Scientist: The target is the ubiquitin-like protein NEDD8: MLIKVKTLTGKEIEIDIEPTDKVERIKERVEEKEGIPPQQQRLIYSGKQMNDEKTAADYKIQGGSVLHLVLALRGGGGLGR

The starting antibody Fv, numbered sequentially along each chain, is: VH: QVQLVQSGAEVKKPGSSVKVSCKASGGSLSKSMISWVRQAPGQGLEWMGWIIPTFGATNYAQKFQGRVIITADESSNTAYMELNSLKSEDTAVYYCAKDILDLIPKYNQPTFLALDIWGQGTMVTVSS VL: DIVLTQTPLSLPVSLGDQASISCRSSQSLLGSDGYNNLHWYLQKPGQSPKLLIYKTSKRESGVPDRFSGSGSGTDFTLKISRVEAEDLGVYFCSQFDLDPPLTFGAGTKLELK

Modelled complex:
Amino acid sequence: MLIKVKTLTGKEIEIDIEPTDKVERIKERVEEKEGIPPQQQRLIYSGKQMNDEKTAADYKIQGGSVLHLVLALRGGGGLGR
Amino acid sequence: QVQLVQSGAEVKKPGSSVKVSCKASGGSLSKSMISWVRQAPGQGLEWMGWIIPTFGATNYAQKFQGRVIITADESSNTAYMELNSLKSEDTAVYYCAKDILDLIPKYNQPTFLALDIWGQGTMVTVSS
Amino acid sequence: DIVLTQTPLSLPVSLGDQASISCRSSQSLLGSDGYNNLHWYLQKPGQSPKLLIYKTSKRESGVPDRFSGSGSGTDFTLKISRVEAEDLGVYFCSQFDLDPPLTFGAGTKLELK
């Protein structure tokens, strides 16, 4: 299914995912398109940050859904992911 | 320099509503998170909710869910907070505050850090 | 919700003293980026809060270097090496990392003896 990831600059990134894909896999798809490491990505859906270990289905994401991306100040701090 | 200028003080009766405006100058509300924070006389700070205008997204503190509406109007560069069904305990100074972003140059994307720019506050007095 | 507990609630000082304010969090504030999401604000009488320190130890632009923040996990400290008259007011700690709600400590009033 096709979804969009929207940044604070209004840039929209279209990615193809499956309902069984974990959020960490969604971040890898964004990296493939934008070069942003998954560890620096904060994905927001329904006003909350998404958990890497949950799936698209856990968040009830459907074709045409819009996820929001806010970057972290730096990628990965080396503690408990 | 971004500045946030809020609408003036209001005196309201219980059961009524108030809508406070927060106009930005010197910069756009786009790419920002705008929070509303209130302070009852002699008390601490209480977060009410935020809006991220670029995302069209809001989130409200549970205490205010169902009574607060936060909006933004891009054409006027103004955010609004409406609080309904006012009670005497809603007497407070209401602040808008903006998260000023550092740009991450490698990706040309801003990031949120902390509430950096605050409006001057709007006193709302609810009395019977 | 994350509860922030500030101590002391009132801190009387003489000008030129060192001052130290504690903020303790009910849970770790360590973010995935390795920064602790604890921020400090000063509110002078009749004024809006002003950001002093963000991400535990980063000074906001224009904040004098006599202000320093430290800590990790659940325990955080704001220090003022030499208190000046302009430093008087109420200090709030706050936590925020995109996930609502944003919460504040009860405040510490820095005042003259």

Colleague: Every structure and every effect on binding here is a computed prediction, not a measurement.

Scientist: For the first round, describe how the variant with heavy-chain F112H + light-chain D33I binds compared with the starting design.

Colleague: It is predicted to bind far more weakly, so the start remains our working design. Heavy-chain F112 normally rests against target L8 and V70, while light-chain D33 has a backbone hydrogen bond with target R74. The variant cannot be placed reliably. Polar histidine may suit that greasy surface poorly, but either change could be responsible.

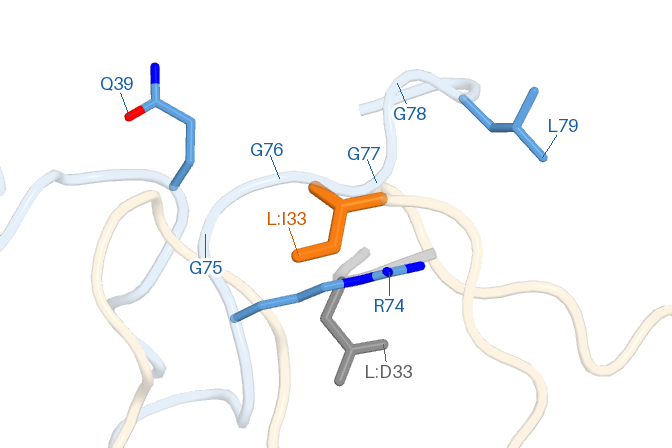
Light-chain D33I is overlaid on the earlier pose near target Q39 and R74 to L79, with the old side chain gray, the new one orange and target residues blue. Dashes in these pictures mark polar contacts in a single prediction; the text counts only contacts that most of the models share.

Scientist: How would heavy-chain K31Q + light-chain L98Y change the interaction?

Colleague: It would be expected to weaken it greatly. Beforehand, heavy-chain K31 touches target L8, and light-chain L98 nestles against target R42, I44 and V70. No dependable pose emerges afterward, so a penalty for burying tyrosine's hydroxyl is only a guess.

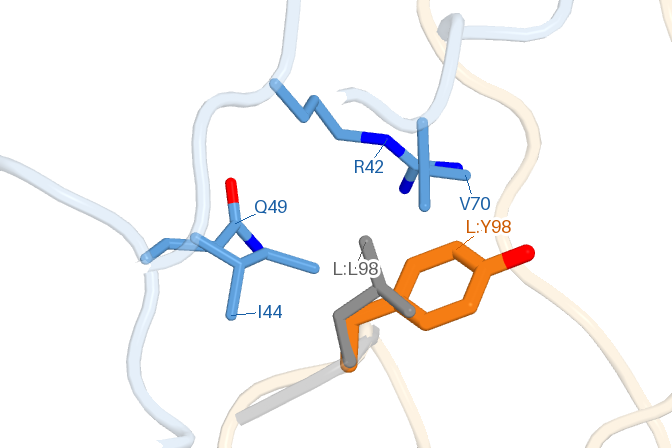
Light-chain L98Y is overlaid on the earlier pose beside target R42, I44, Q49 and V70.

Scientist: True or false: with heavy-chain F112M + light-chain G34R, the antibody no longer binds as well as the working design.

Colleague: True, it is predicted to bind less well. Methionine still reaches target L8 and V70, while the arginine finds no lasting partner where glycine grazed target R74. The contacts explain little, although a flexible methionine may fill the space less snugly than a ring.

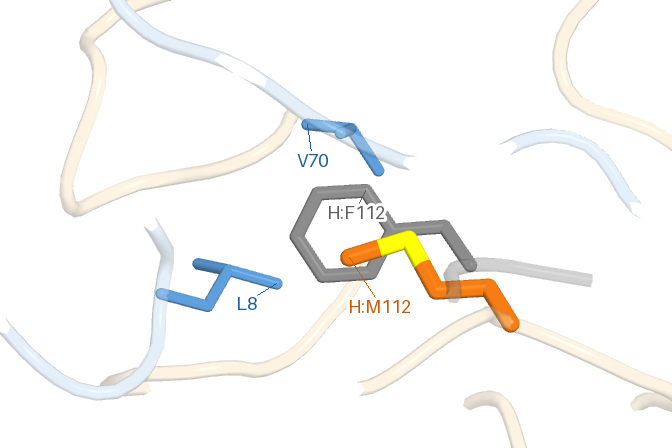
Heavy-chain F112M is shown with target L8 and V70.

Scientist: Would heavy-chain N59L + light-chain G34P tighten or loosen the grip?

Colleague: Likely neither, by the prediction, so the working design stays. Heavy-chain 59 trades a hydrogen bond to the target's G47 backbone for packing against its L79, and the proline makes no steady contact. Elsewhere, light-chain D97 loses its salt bridge to target R42 but picks up A72 and the L73 backbone, and heavy-chain Y107 gains a hydrogen bond to target Q40. Gains and losses may cancel.

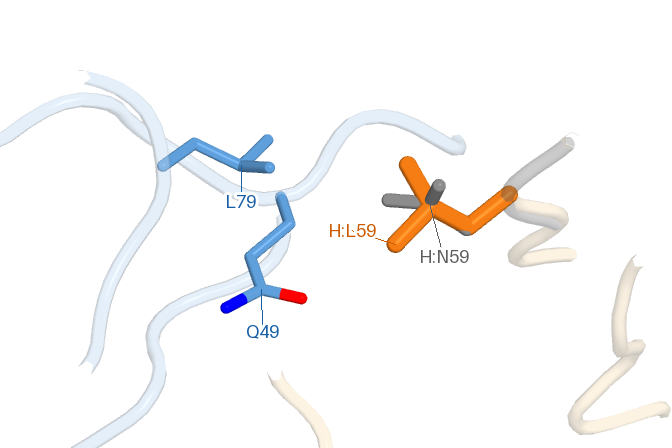
Heavy-chain N59L is shown near target Q49 and L79, with the old binder overlaid on the new pose.

Scientist: What happens to binding with heavy-chain F55I + N108D?

Colleague: Predicted binding improves, and this becomes the working design. In CDR-H2, F55 lies against target T7, L8, H68 and V70, whereas isoleucine meets I44 and H68. A compact, branched side chain may fit that part of the hydrophobic patch better. Heavy-chain 108 only brushes target T9 either way, but the changes come together, so neither earns sole credit.

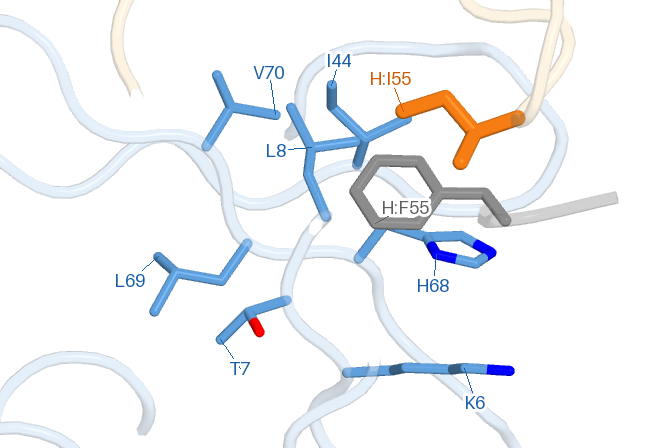
Heavy-chain F55I is shown among target T7, L8, I44, H68 and V70.

Scientist: Would you keep or drop light-chain G31L + L98F on top of that?

Colleague: Drop it; modelled binding suffers. Leucine settles against target L73 and R74, which glycine hardly reaches, and phenylalanine preserves the contacts with target R42 and V70. However, heavy-chain L113 comes off target L73, and light-chain S32 off target Q40. The cost may lie in how the surrounding loops adjust.

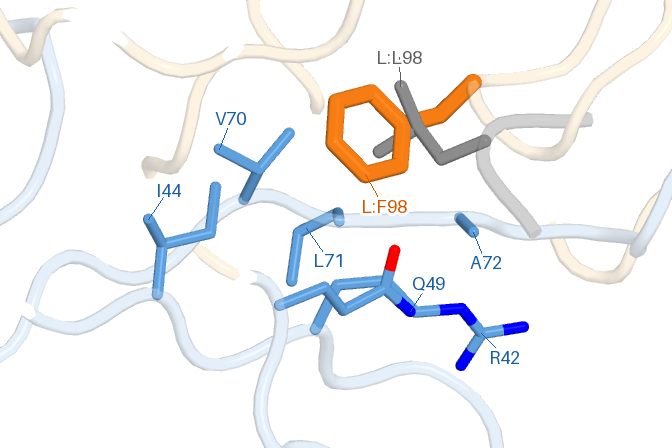
Light-chain L98F is shown with target R42, I44, Q49 and V70.

Scientist: Describe how the heavy-chain I52Y + D108H variant binds compared with the working design.

Colleague: Much more weakly, according to the prediction. Tyrosine leans on target L8, which isoleucine only skims, while histidine loses aspartate's faint touch on target T9. Light-chain D97 gains target A72, and heavy-chain L113 loses target L73. That hardly explains so large a drop; crowding by tyrosine or removal of the negative charge might contribute.

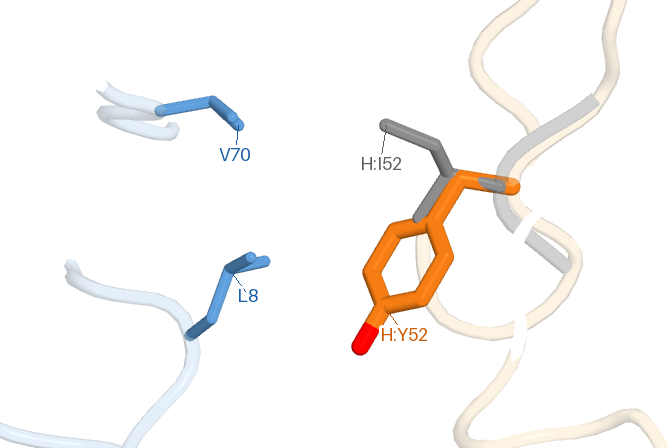
Heavy-chain I52Y is shown beside target L8 and V70.

Scientist: How would heavy-chain A57Y + P110V change the interaction?

Colleague: It likely wouldn't change its predicted strength, so we carry neither forward. Tyrosine keeps alanine's contact with target I44 and exchanges G47 for packing and a hydrogen bond with Q49. Valine covers target L8 and T9 as proline does. Any gain may be offset by losses elsewhere, including heavy-chain Y107 leaving target L71 and heavy-chain F112 leaving target V70.

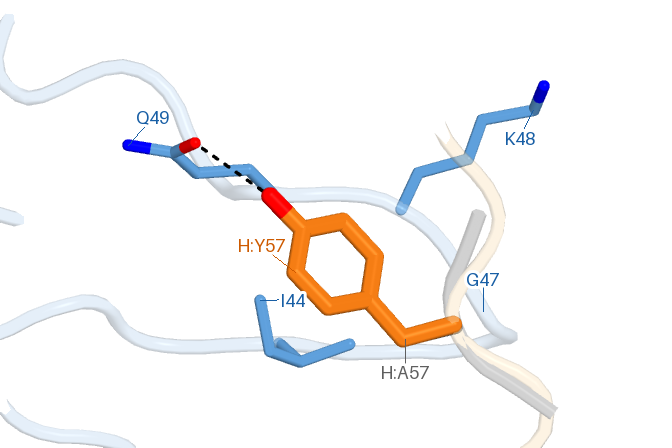
Heavy-chain A57Y is shown with target I44, G47, K48 and Q49.

Scientist: True or false: with heavy-chain I104T + Q109V, binding falls short of the working design's.

Colleague: True, computed binding is weaker. In CDR-H3, I104 covers target L71 and L73, and the smaller, more polar threonine holds neither. Valine keeps glutamine's packing against target T7 and L71 but cannot make its hydrogen bonds to T7 and T9. Losing isoleucine's hydrophobic contact is a plausible cause, though this round doesn't isolate it.

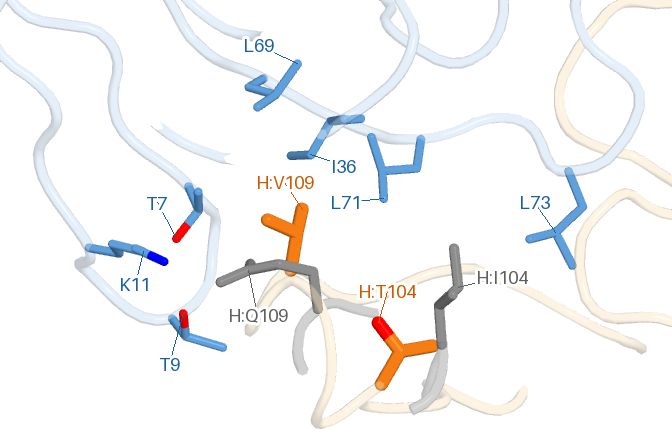
Heavy-chain I104T + Q109V is shown near target T7, T9, L71 and L73.

Scientist: Would heavy-chain D108T + light-chain D99E tighten or loosen the grip?

Colleague: Loosen it sharply, the prediction says. Light-chain D99 forms a salt bridge with target R42 and a hydrogen bond with Q49, while heavy-chain D108 just grazes target T9. The variant has no trustworthy pose. Glutamate keeps the charge, so its extra length may spoil the geometry, or the loss of the heavy-chain aspartate may matter.

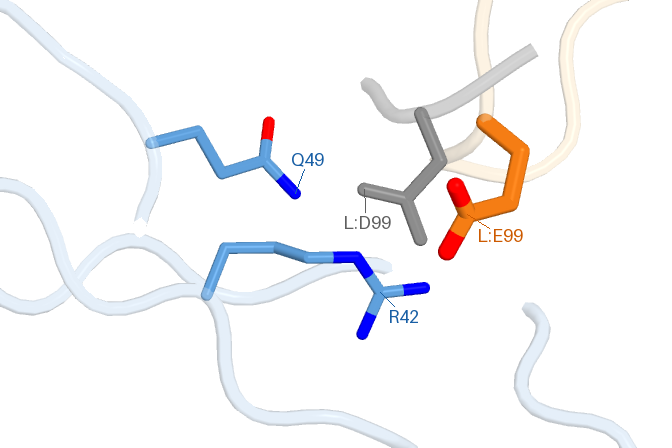
Light-chain D99E is overlaid on the earlier pose beside target R42 and Q49.

Scientist: What happens when the antibody carries heavy-chain T111S + light-chain N37Y?

Colleague: Binding is expected to deteriorate. Heavy-chain T111 hydrogen-bonds to the target's L71 backbone and touches its L73, whereas serine scarcely reaches either. Threonine's methyl may help hold the hydroxyl in place. Tyrosine makes fuller contact with target L73 and R74 than asparagine does, but heavy-chain L113 loses target L73 and light-chain S32 loses target Q40.

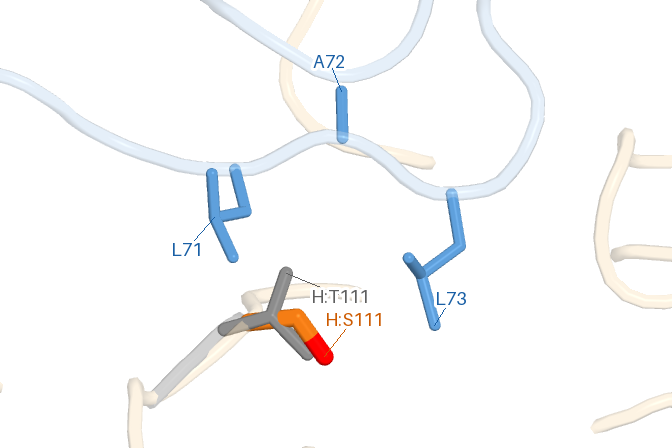
Heavy-chain T111S is shown with target L71, A72 and L73.

Scientist: Would you keep or drop heavy-chain K31N + P110N?

Colleague: Drop it; predicted binding suffers badly. Both asparagines contact target L8, but proline's contact with target T9 disappears and the antibody shifts. Heavy-chain Q109 loses its hydrogen bonds to target T7 and T9, and heavy-chain T58 its backbone bond to target G47. Since valine is tolerated in the earlier pairing, heavy-chain 110 may prefer a nonpolar side chain.

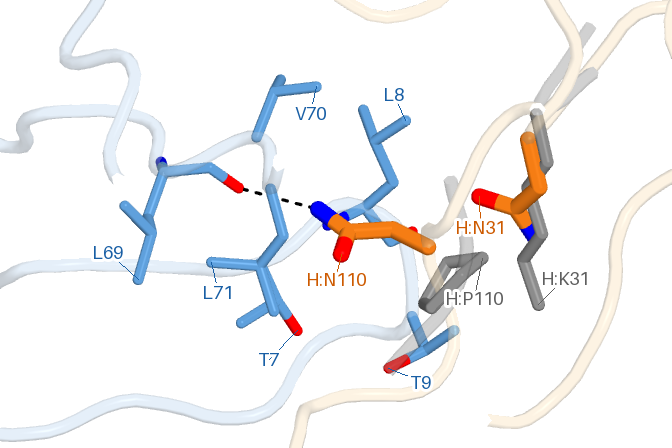
Heavy-chain K31N + P110N is shown near target T7, L8, T9 and L71.

Scientist: Describe how the light-chain N37S + L98F variant compares with the working design.

Colleague: It is predicted to bind more tightly and becomes the working design. Serine hydrogen-bonds to target R74, which asparagine only brushes, and light-chain L29 also meets that arginine. Phenylalanine sits on target R42 and V70 as leucine does. The heavy chain gives up some contacts with target T9, L71 and L73. L98F also appears in a losing pair, so its partner seems to matter, perhaps here through better accommodation of target R74.

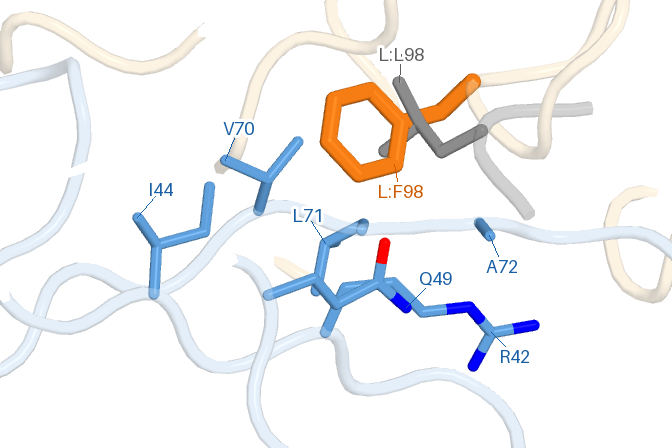
Light-chain L98F is shown among target R42, I44, V70 and A72.

Scientist: How would heavy-chain Q109A + light-chain G31L change the interaction now?

Colleague: It would strengthen it, as modelled, and both changes join the working design. Alanine gives up target T7, hydrogen bond included, but stays against L71. Leucine turns a glancing touch on target L73 and R74 into packing. Heavy-chain K31 and I52 gain target L8, and heavy-chain I104 regains target L71, although light-chain L29 and S37 release target R74. Better packing may outweigh the lost hydrogen bonds. Notice that light-chain G31L + L98F, unfavorable earlier, now sits within an improved design.

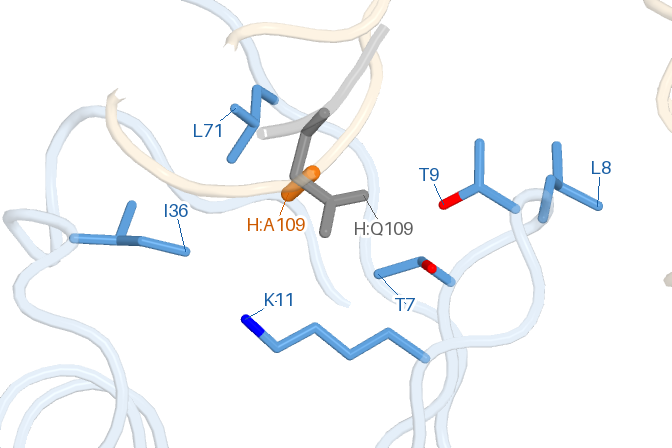
Heavy-chain Q109A is shown with target T7, T9, I36 and L71.

Scientist: True or false: with heavy-chain A109T + T111A, the antibody no longer binds as well.

Colleague: True, it is expected to bind less well. Heavy-chain 109 touches target L71 either way, but alanine at 111 has no hydroxyl, and the hydrogen bond to the target's L71 backbone goes. Heavy-chain D108 also loses a salt bridge with target K11, despite new backbone bonds to target T9 and G47. Together with the serine variant, this suggests that heavy-chain T111 matters, though neither round changes it alone.

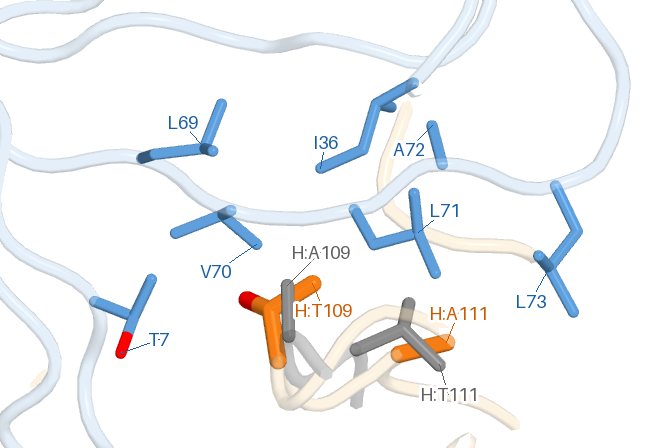
Heavy-chain A109T + T111A is shown near target T7, I36, L71 and L73.

Scientist: Would heavy-chain I55K + A57T tighten or loosen the grip?

Colleague: Loosen it considerably, in the prediction. Heavy-chain I55 and A57 both lie on target I44, reaching target H68 and G47 respectively. The variant has no reliable placement, but a charge and a polar group would plausibly be costly to bury on this hydrophobic patch.

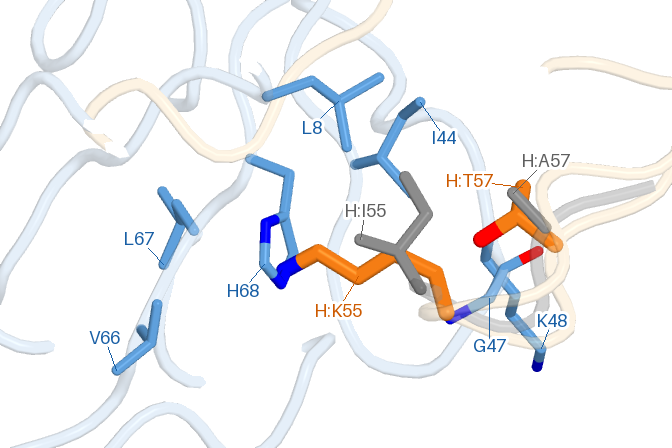
Heavy-chain I55K + A57T is overlaid on the earlier pose near target I44, G47 and H68.

Scientist: What happens to binding with light-chain L29I + L31P?

Colleague: Computed binding deteriorates greatly. Proline loses leucine's packing against target L73 and R74, and isoleucine loses even a faint touch on R74. The pose moves, and light-chain D97 no longer hydrogen-bonds to the target's R74 backbone. Proline's constrained backbone may reshape CDR-L1 where it holds the target's tail.

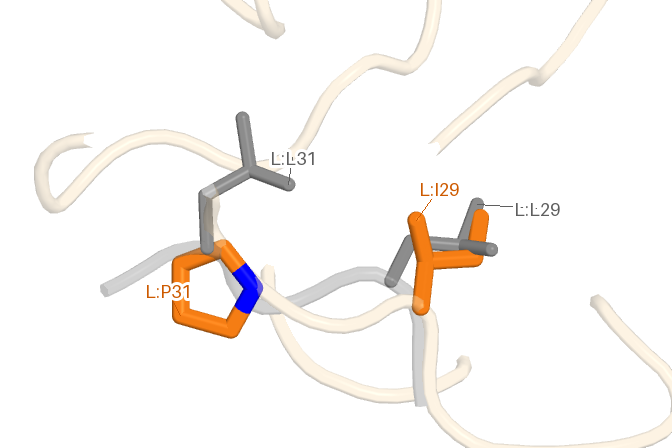
Light-chain L29I + L31P is shown with the old binder overlaid on the new pose and no target residue near enough to draw.

Scientist: Which design is best overall?

Colleague: The one with heavy-chain F55I + N108D + Q109A and light-chain G31L + N37S + L98F. It is predicted to bind far better than the start, with a confidently modelled interface.

Its sequence is: VH: QVQLVQSGAEVKKPGSSVKVSCKASGGSLSKSMISWVRQAPGQGLEWMGWIIPTIGATNYAQKFQGRVIITADESSNTAYMELNSLKSEDTAVYYCAKDILDLIPKYDAPTFLALDIWGQGTMVTVSS VL: DIVLTQTPLSLPVSLGDQASISCRSSQSLLLSDGYNSLHWYLQKPGQSPKLLIYKTSKRESGVPDRFSGSGSGTDFTLKISRVEAEDLGVYFCSQFDFDPPLTFGAGTKLELK

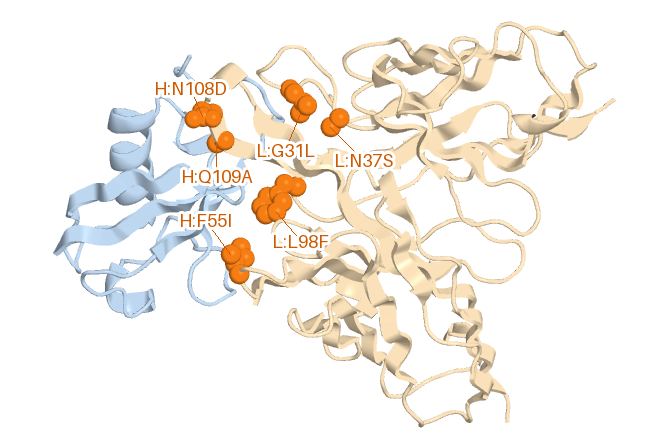
The whole final complex shows the target in pale blue, the binder in pale orange and side chains that differ from the start as orange spheres.

Scientist: So what does NEDD8 want from a binder?

Colleague: The predictions favor nonpolar cover over the target's L8, I44 and V70 patch, supplied by aromatic heavy-chain F112, compact heavy-chain I55, and leucine or phenylalanine at light-chain 98. Nearby, they favor a nonpolar residue at heavy-chain 110 and accept a small one at 109. Toward the target's tail, heavy-chain I104 and Y107 cover target L71, heavy-chain T111 hydrogen-bonds to its backbone, and light-chain L31 lies along target L73 and R74. Aspartates meet the surrounding positive charges: light-chain D99 pairs with target R42, light-chain D97 with target R74, and heavy-chain D108 with target K11.

The predictions argue against charged or polar replacements at heavy-chain 55, 104, 110 and 112, trimming heavy-chain T111, replacing heavy-chain D108, lengthening light-chain D99, and proline at light-chain 31. Because the changes come in pairs, these preferences are inferences, and a change that fares poorly in one setting can still belong in a better design.